Biochemist: How does a small helical binder grip a surface that mixes arginines, exposed hydrophobic side chains and an acidic loop? That is the problem at this site on a HEPN domain-containing protein from Pseudomonadota.

The target sequence is MSPDRYLDKARRALASARLLLEDGDTEGACNRAYYAMFDAAHAALLAGVPDFNTGSTKTHRGLIAALGRYLIVPGHLPDTLGRALNQVERVRLLADYTGEGIDACKARWAIQQAAEFLSQIEASISIDR

The starting binder is REMSPAKNRLEDSFLDTWVDKFEAKIRAALERGEPRDEALYERVDSETDAELLPPFLEAFRAA

Modelled complex:
Amino acid sequence: MSPDRYLDKARRALASARLLLEDGDTEGACNRAYYAMFDAAHAALLAGVPDFNTGSTKTHRGLIAALGRYLIVPGHLPDTLGRALNQVERVRLLADYTGEGIDACKARWAIQQAAEFLSQIEASISIDR
Amino acid sequence: REMSPAKNRLEDSFLDTWVDKFEAKIRAALERGEPRDEALYERVDSETDAELLPPFLEAFRAA
Repeated sequence: MSPDRYLDKARRALASARLLLEDGDTEGACNRAYYAMFDAAHAALLAGVPDFNTGSTKTHRGLIAALGRYLIVPGHLPDTLGRALNQVERVRLLADYTGEGIDACKARWAIQQAAEFLSQIEASISIDR
Repeated sequence: REMSPAKNRLEDSFLDTWVDKFEAKIRAALERGEPRDEALYERVDSETDAELLPPFLEAFRAA
């Protein structure tokens, strides 16, 4: 799958996150926000790493490791993106941990993080093309 | 759905502390020469949860 196809998926997931939050589905909104970041990170790896194989990045932990190794450590992306990806991933798990819903403000924060993440990745891909 | 301010603050603190500890553990492992791979990240993720999740849940349920 191409970087552009992943970016399209990320944009759609982010749009879905906003609609779900409007509908009061804070857990769904956080899940979609995370998936937007997940897909954007794949776009960055495919665009920036020749012959990148997504087989090792099907999980959060594989993805965050690859992002660190190939893009953050070399200086192509700021380390704040890795932090944001971890934070939003953990937000979506809070409902499972507590058995309670996720606060609307926290879901909104997660969407904001996903939007910024996508924006920075789009800028990074645009420069390298 | 809105959560009590106290529970919300506990979650925010947990998120920040979790990521800080996770990153510190990854950094320390890399300095010891471990490879940056999924296995390292899985182990540190599990260790960080094991250390932080029980006290967080105790505080969360008491709030």

Structural biologist: It lays two helices across the site. Every structure and outcome here is a model's prediction, unchecked by experiment. We compare each design with the parent, the best so far. Substitutions are in the binder, and the partners they touch are the target's.

Biochemist: E11 packs against L94 and forms a salt bridge with K106, while Y41 rests on R61, I64 and A65. How does E11D/Y41N affect predicted binding?

Structural biologist: Very negatively. No reliable binding pose emerges. Both side chains shrink, probably sacrificing packing, but their effects can't be separated.

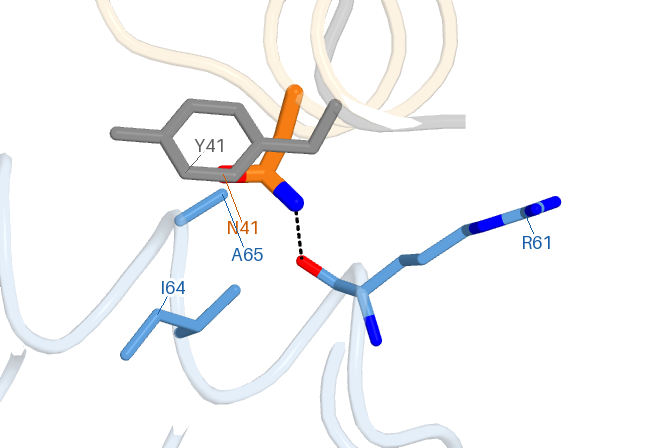
Y41N beside target R61, I64 and A65, with the old side chain gray, the new one orange and target residues blue. Only one of the repeated predictions is pictured each time, with dashes for its possible hydrogen bonds; the text follows the consensus of the predictions, so the two can differ.

Biochemist: R1 grazes G101, D103 and A104, and E11 meets L94 and K106. Is R1K/E11P a predicted gain, loss or neutral?

Structural biologist: A large loss. Neither new residue holds a contact, and binder K7 loses its salt bridge to E100. Proline probably disturbs the first helix.

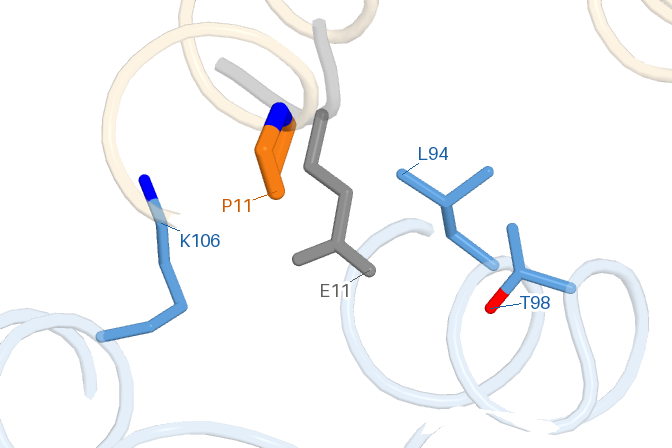
E11P with target L94, T98 and K106.

Biochemist: Would I regret ordering E11D/D37M? It alters that same glutamate and an aspartate that just brushes A65.

Structural biologist: Probably; predicted binding is far worse, with no dependable pose. E11D recurs in both designs that lose their pose, suggesting aspartate is too short, though it never appears alone.

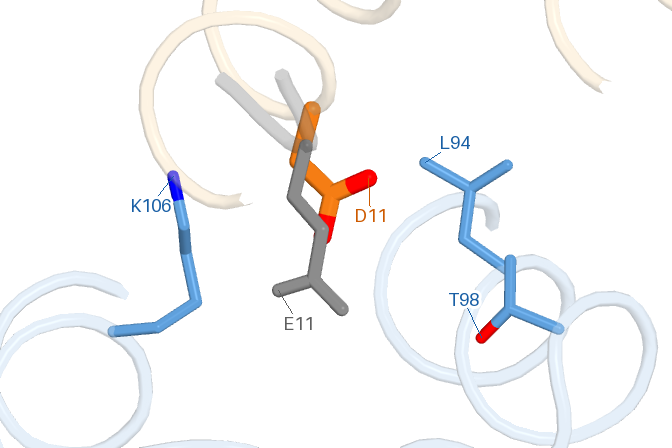
E11D with target L94, T98 and K106.

Biochemist: P35 has no lasting partner, and R36 lies against G68 and R69. Does P35V/R36E improve complementarity?

Structural biologist: Yes, predicted binding improves, and this becomes the parent. V35 skims R69, while E36 keeps the packing and hydrogen-bonds to R69's backbone. Removing a positive charge beside that arginine may help too.

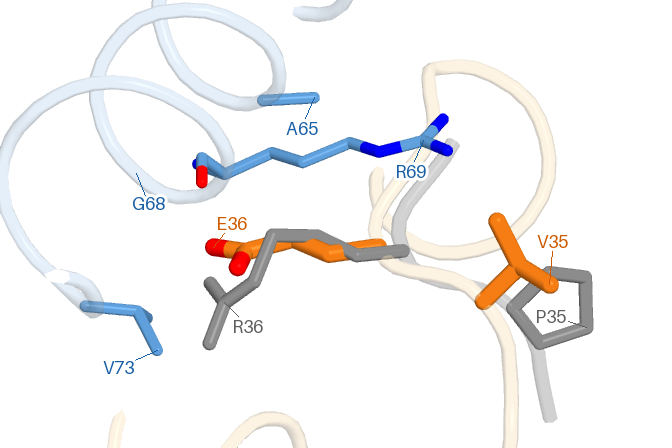
R36E and P35V with target A65, G68, R69 and V73.

Biochemist: V19 sits against R83, N86 and Q87, and E36 has that backbone hydrogen bond. What does V19F/E36D do to binding?

Structural biologist: It is predicted to weaken sharply. F19 trades R83 for R90, and D36 loses the hydrogen bond and hardly reaches its neighbors. Too much bulk at one position and too little length at the other could both matter.

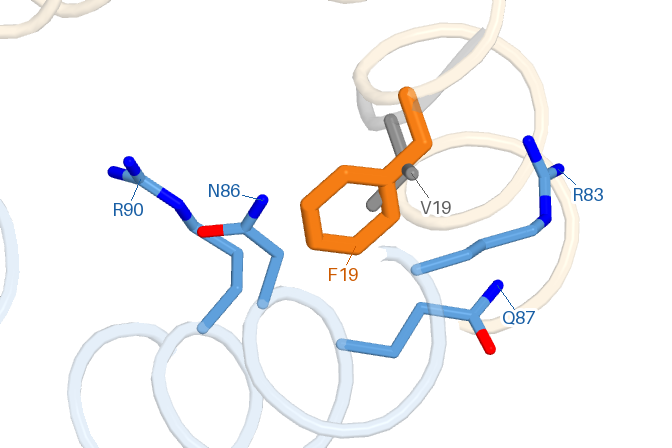
V19F with target R83, N86, Q87 and R90.

Biochemist: K7 forms a salt bridge with E100, and E23 with R83. How would you label K7R/E23P?

Structural biologist: A large predicted loss. R7 keeps its bridge, but P23 lets go of R83. Proline is the likelier culprit, lacking both the charge and a backbone NH for the helix.

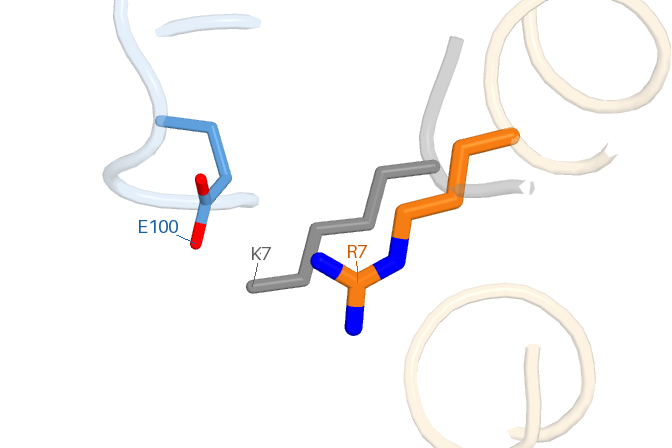
K7R with target E100.

Biochemist: L15 nestles against R90, V91 and L94, and V35 skims R69. Would I regret L15M/V35A?

Structural biologist: Probably; modelled binding gets worse. M15 retains only V91, and A35 has no stable partner. Branched leucine may fill this patch better.

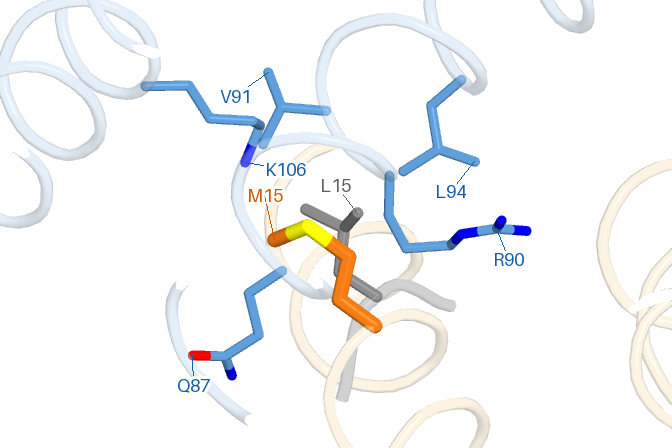
L15M with target Q87, R90, V91, L94 and K106.

Biochemist: N8 touches D103 and hydrogen-bonds to K106, while Y41 covers I64 and A65. Does N8Q/Y41Q make a better fit?

Structural biologist: No, predicted binding worsens. Q8 hydrogen-bonds to D103 instead, and Q41 contacts R61, I64 and A65. Glutamine may offer a poorer packing surface than a ring.

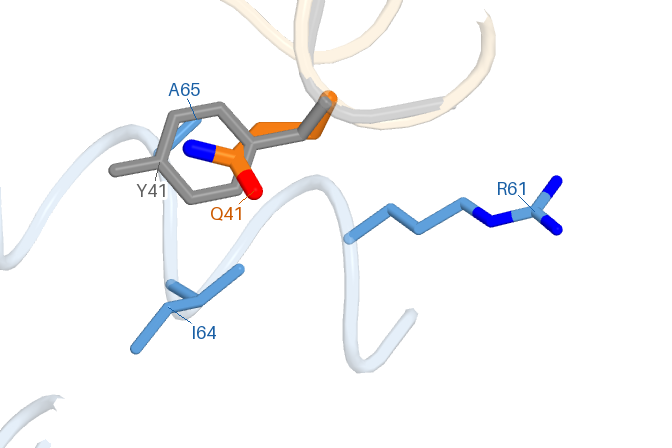
Y41Q with target R61, I64 and A65.

Biochemist: With Y41 on I64 and A65, and F56 on T98, how is binding affected by Y41F/F56R?

Structural biologist: Very badly in the prediction, which finds no convincing pose. Arginine may disrupt hydrophobic packing, but I can't rule out a role for tyrosine's hydroxyl.

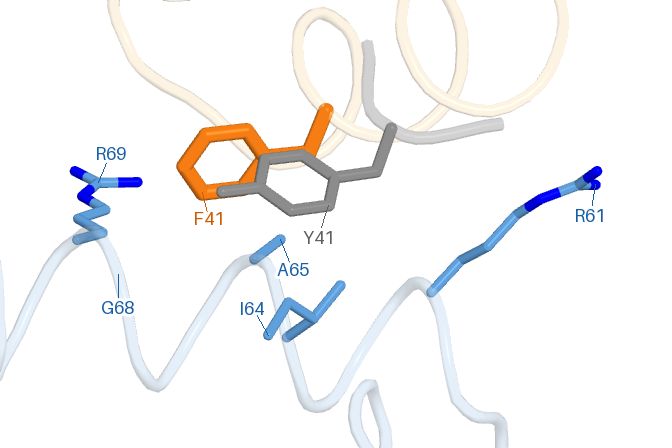
Y41F with target R61, I64, A65, G68 and R69.

Biochemist: E11 contacts L94 and K106, and L53 leans on Y97. Gain, loss or neutral for E11A/L53D?

Structural biologist: A large predicted loss, again without a trustworthy pose. Alanine gives up reach, and aspartate puts a charge where leucine met an aromatic ring; either could be responsible.

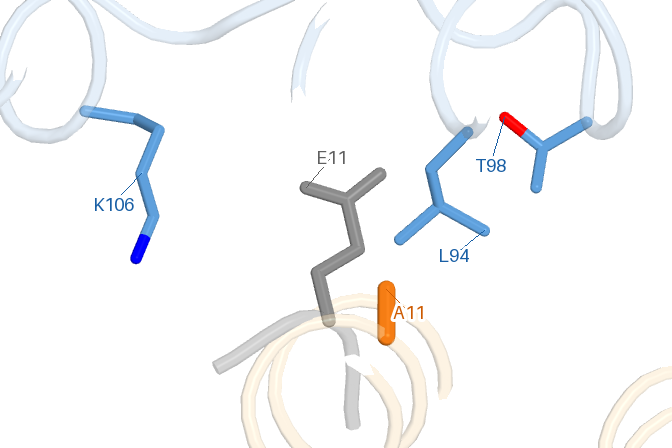
E11A with target L94, T98 and K106.

Biochemist: D37 brushes A65, while E38 hydrogen-bonds to T59 and packs against R61 and G62. Is D37S/E38M an order I'd regret?

Structural biologist: Probably; binding is expected to weaken. S37 still brushes A65, but M38 keeps only G62. The lost polar contact is a plausible cause.

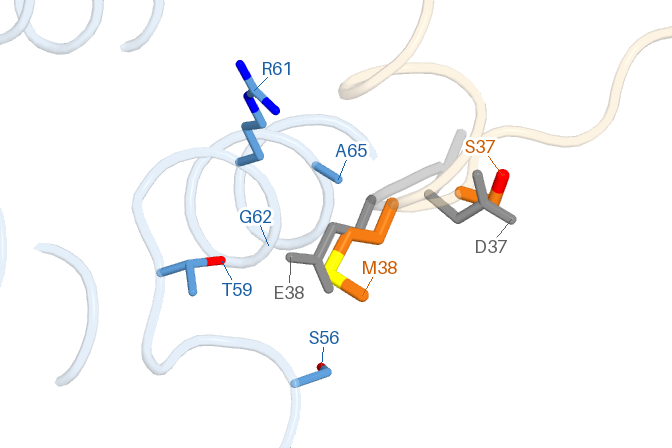
E38M and D37S with target S56, T59, R61, G62 and A65.

Biochemist: M3 now only grazes E100, G101 and D103, and T48 has no regular partner. Does M3Y/T48V improve complementarity?

Structural biologist: Yes, predicted binding improves, so this is the new parent. Y3 settles against C105, and binder R1 engages E100 and the G101 backbone. The N-terminus seems better anchored, although V48, still away from the target, could help indirectly.

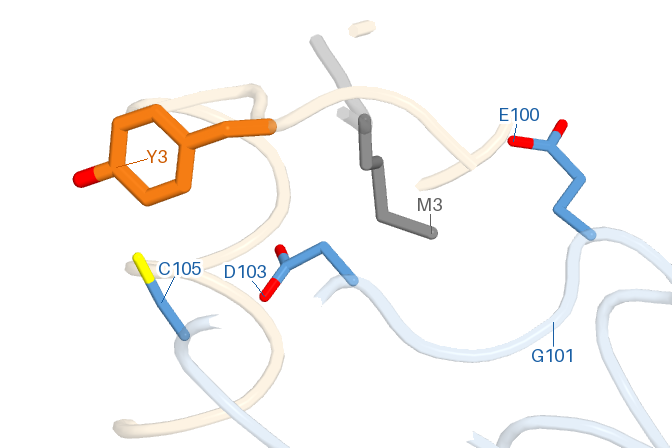
M3Y with target E100, G101, D103 and C105.

Biochemist: L15 here contacts Q87, R90, V91, L94 and W109, and E36 holds G68 and R69. What happens with L15M/E36L?

Structural biologist: Predicted binding falls. Methionine again loses R90 and L94, and L36 packs without the backbone hydrogen bond. Both losses may count.

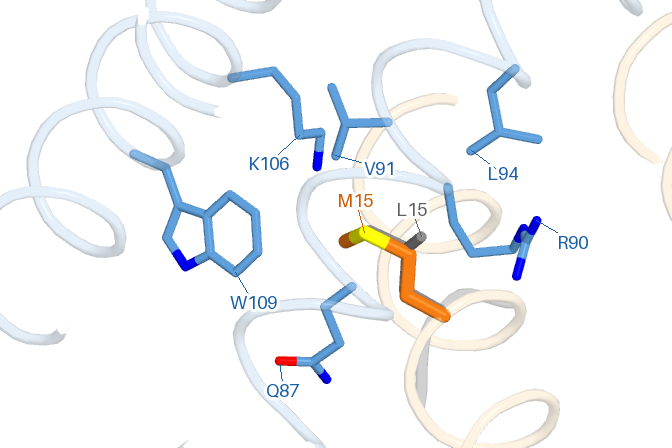
L15M with target Q87, R90, V91, L94, K106 and W109.

Biochemist: Y3 lies on C105, and F14 on L94. Which label does Y3F/F14I get?

Structural biologist: A predicted loss. F3 shifts to E100 and D103, and binder R1 loses its polar contacts with G101 and D103. I14 still meets L94, perhaps covering it less well.

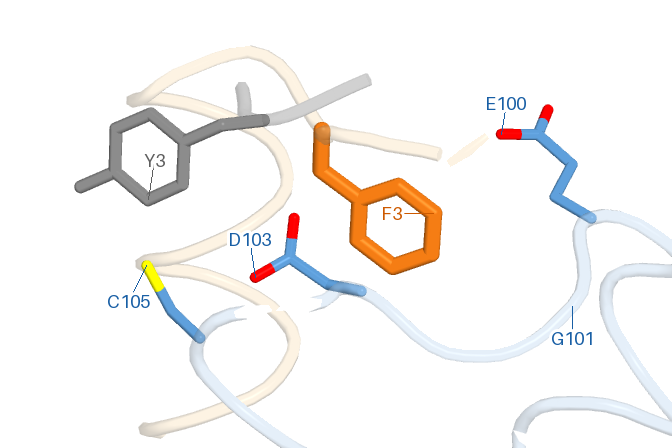
Y3F with target E100, G101, D103 and C105.

Biochemist: N8 hydrogen-bonds to D103 and K106, while V19 packs against R83 and Q87. Would I regret N8R/V19S?

Structural biologist: No, predicted binding improves, and it takes over as parent. R8 forms a salt bridge with D103 and touches C105. S19 keeps R83 and hydrogen-bonds to Q87. Both seem to suit their polar surroundings, so neither gets sole credit.

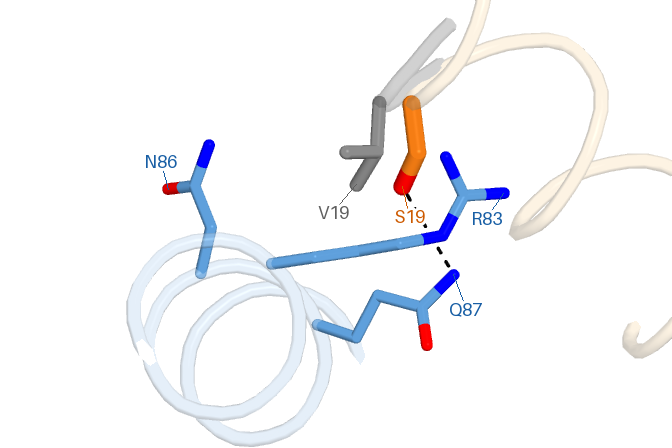
V19S with target R83, N86 and Q87.

Biochemist: Y3 now hydrogen-bonds to the G101 backbone and, through its own backbone, to D103. V35 skims R69. Does Y3F/V35E improve the fit?

Structural biologist: No, predicted binding is about unchanged, and the parent stays. F3 loses the G101 bond but keeps D103 and packs against E100 and I102, while E35 only skims R69. The hydroxyl looks dispensable here, hinting that F14I caused the earlier loss.

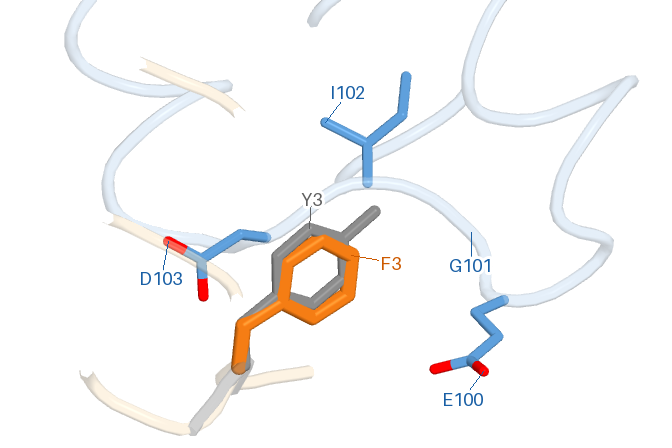
Y3F with target E100, G101, I102 and D103.

Biochemist: D45 forms salt bridges with R61 and R90, and F60 rests on T98 and E100. How does binding respond to D45W/F60M?

Structural biologist: The prediction is much worse. W45 packs against H60, R61, E89 and R90 but cannot form salt bridges, and M60 keeps only T98. That cluster of arginines probably wants an acid.

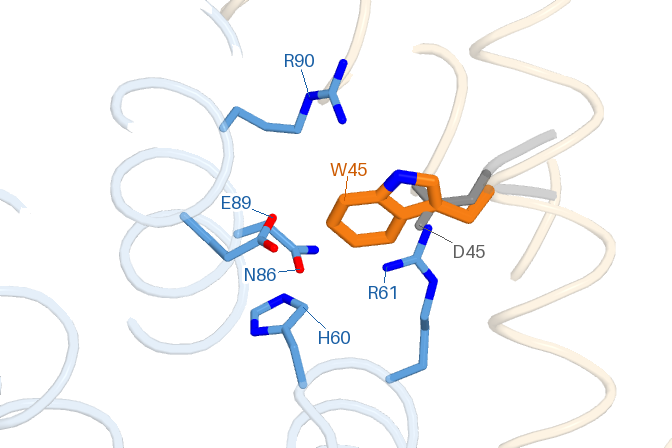
D45W with target H60, R61, N86, E89 and R90.

Biochemist: E42 lies against R61, and F60 against T98 and E100. Gain, loss or neutral for E42P/F60V?

Structural biologist: A large predicted loss. P42 still touches R61 but may distort the second helix, while V60 scarcely reaches T98.

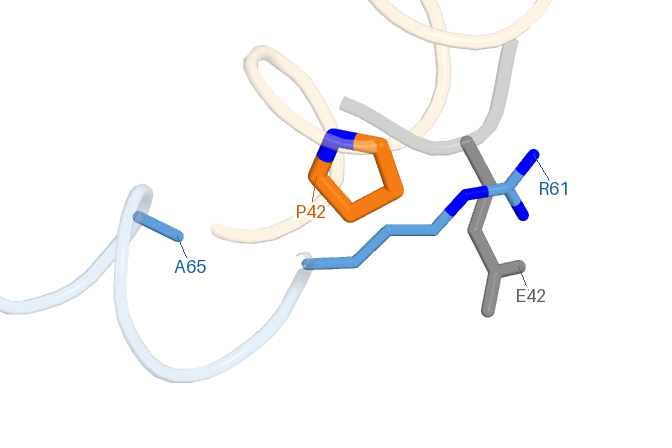
E42P with target R61 and A65.

Biochemist: E11 now packs against K106 without a salt bridge, close to the like-charged D103. E36 still holds G68 and R69. Would I regret E11L/E36Q?

Structural biologist: Not really; predicted binding is about the same, so the parent stands. L11 packs against K106, and Q36 preserves the packing and backbone hydrogen bond. Neither charge seems essential in this parent.

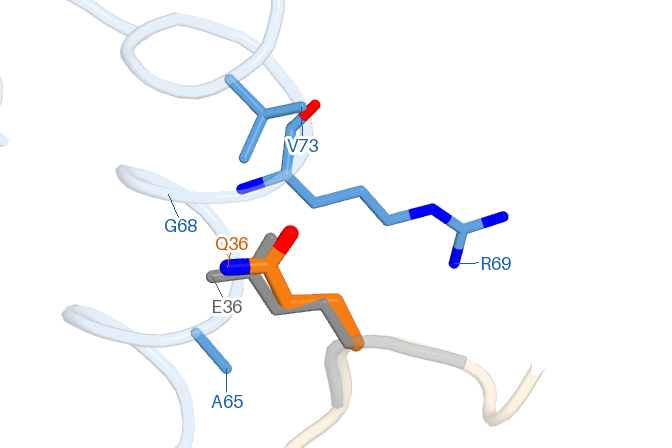
E36Q with target A65, G68, R69 and V73.

Biochemist: Which design comes out best?

Structural biologist: The one carrying M3Y/N8R/V19S/P35V/R36E/T48V. It is predicted to bind far better than the start, with a confidently modelled interface.

Its sequence is REYSPAKRRLEDSFLDTWSDKFEAKIRAALERGEVEDEALYERVDSEVDAELLPPFLEAFRAA

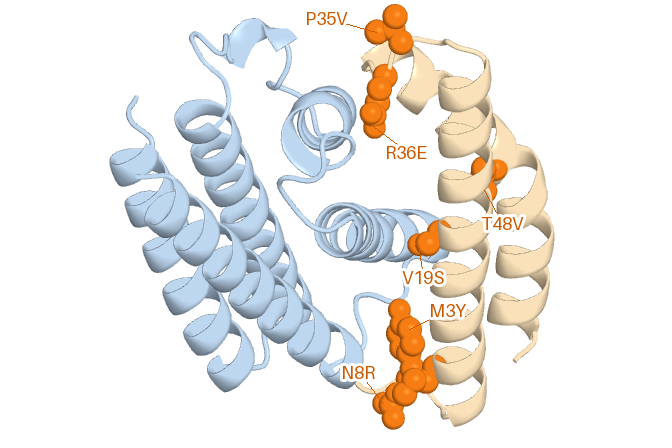
The final complex, with the target pale blue, the binder pale orange and side chains that differ from the start as orange spheres.

Biochemist: So what does this target want from a binder?

Structural biologist: The substitutions came in pairs, so individual preferences are inferences. The predictions favor acids facing the target's basic residues: binder D12 at K106; D16, D20 and E23 at R83; D45 at R61 and R90; and D49 at R90. The target's acidic loop suits basic residues at binder positions 7 and 8, with an aromatic ring at 3.

Hydrophobic packing comes from binder F14, L15, Y41, L53, F56, L57 and F60, over the target's I64, V91, L94, Y97 and T98. Binder position 11 seems to need glutamate's or leucine's bulk, 19 suits a small hydrogen-bonding residue, 36 takes glutamate or glutamine, and 38 favors glutamate. Avoid prolines within the helices, shortened side chains at 11, 36 or 60, methionine at 15, bulky rings at 19 or 45, and charges at 53 or 56.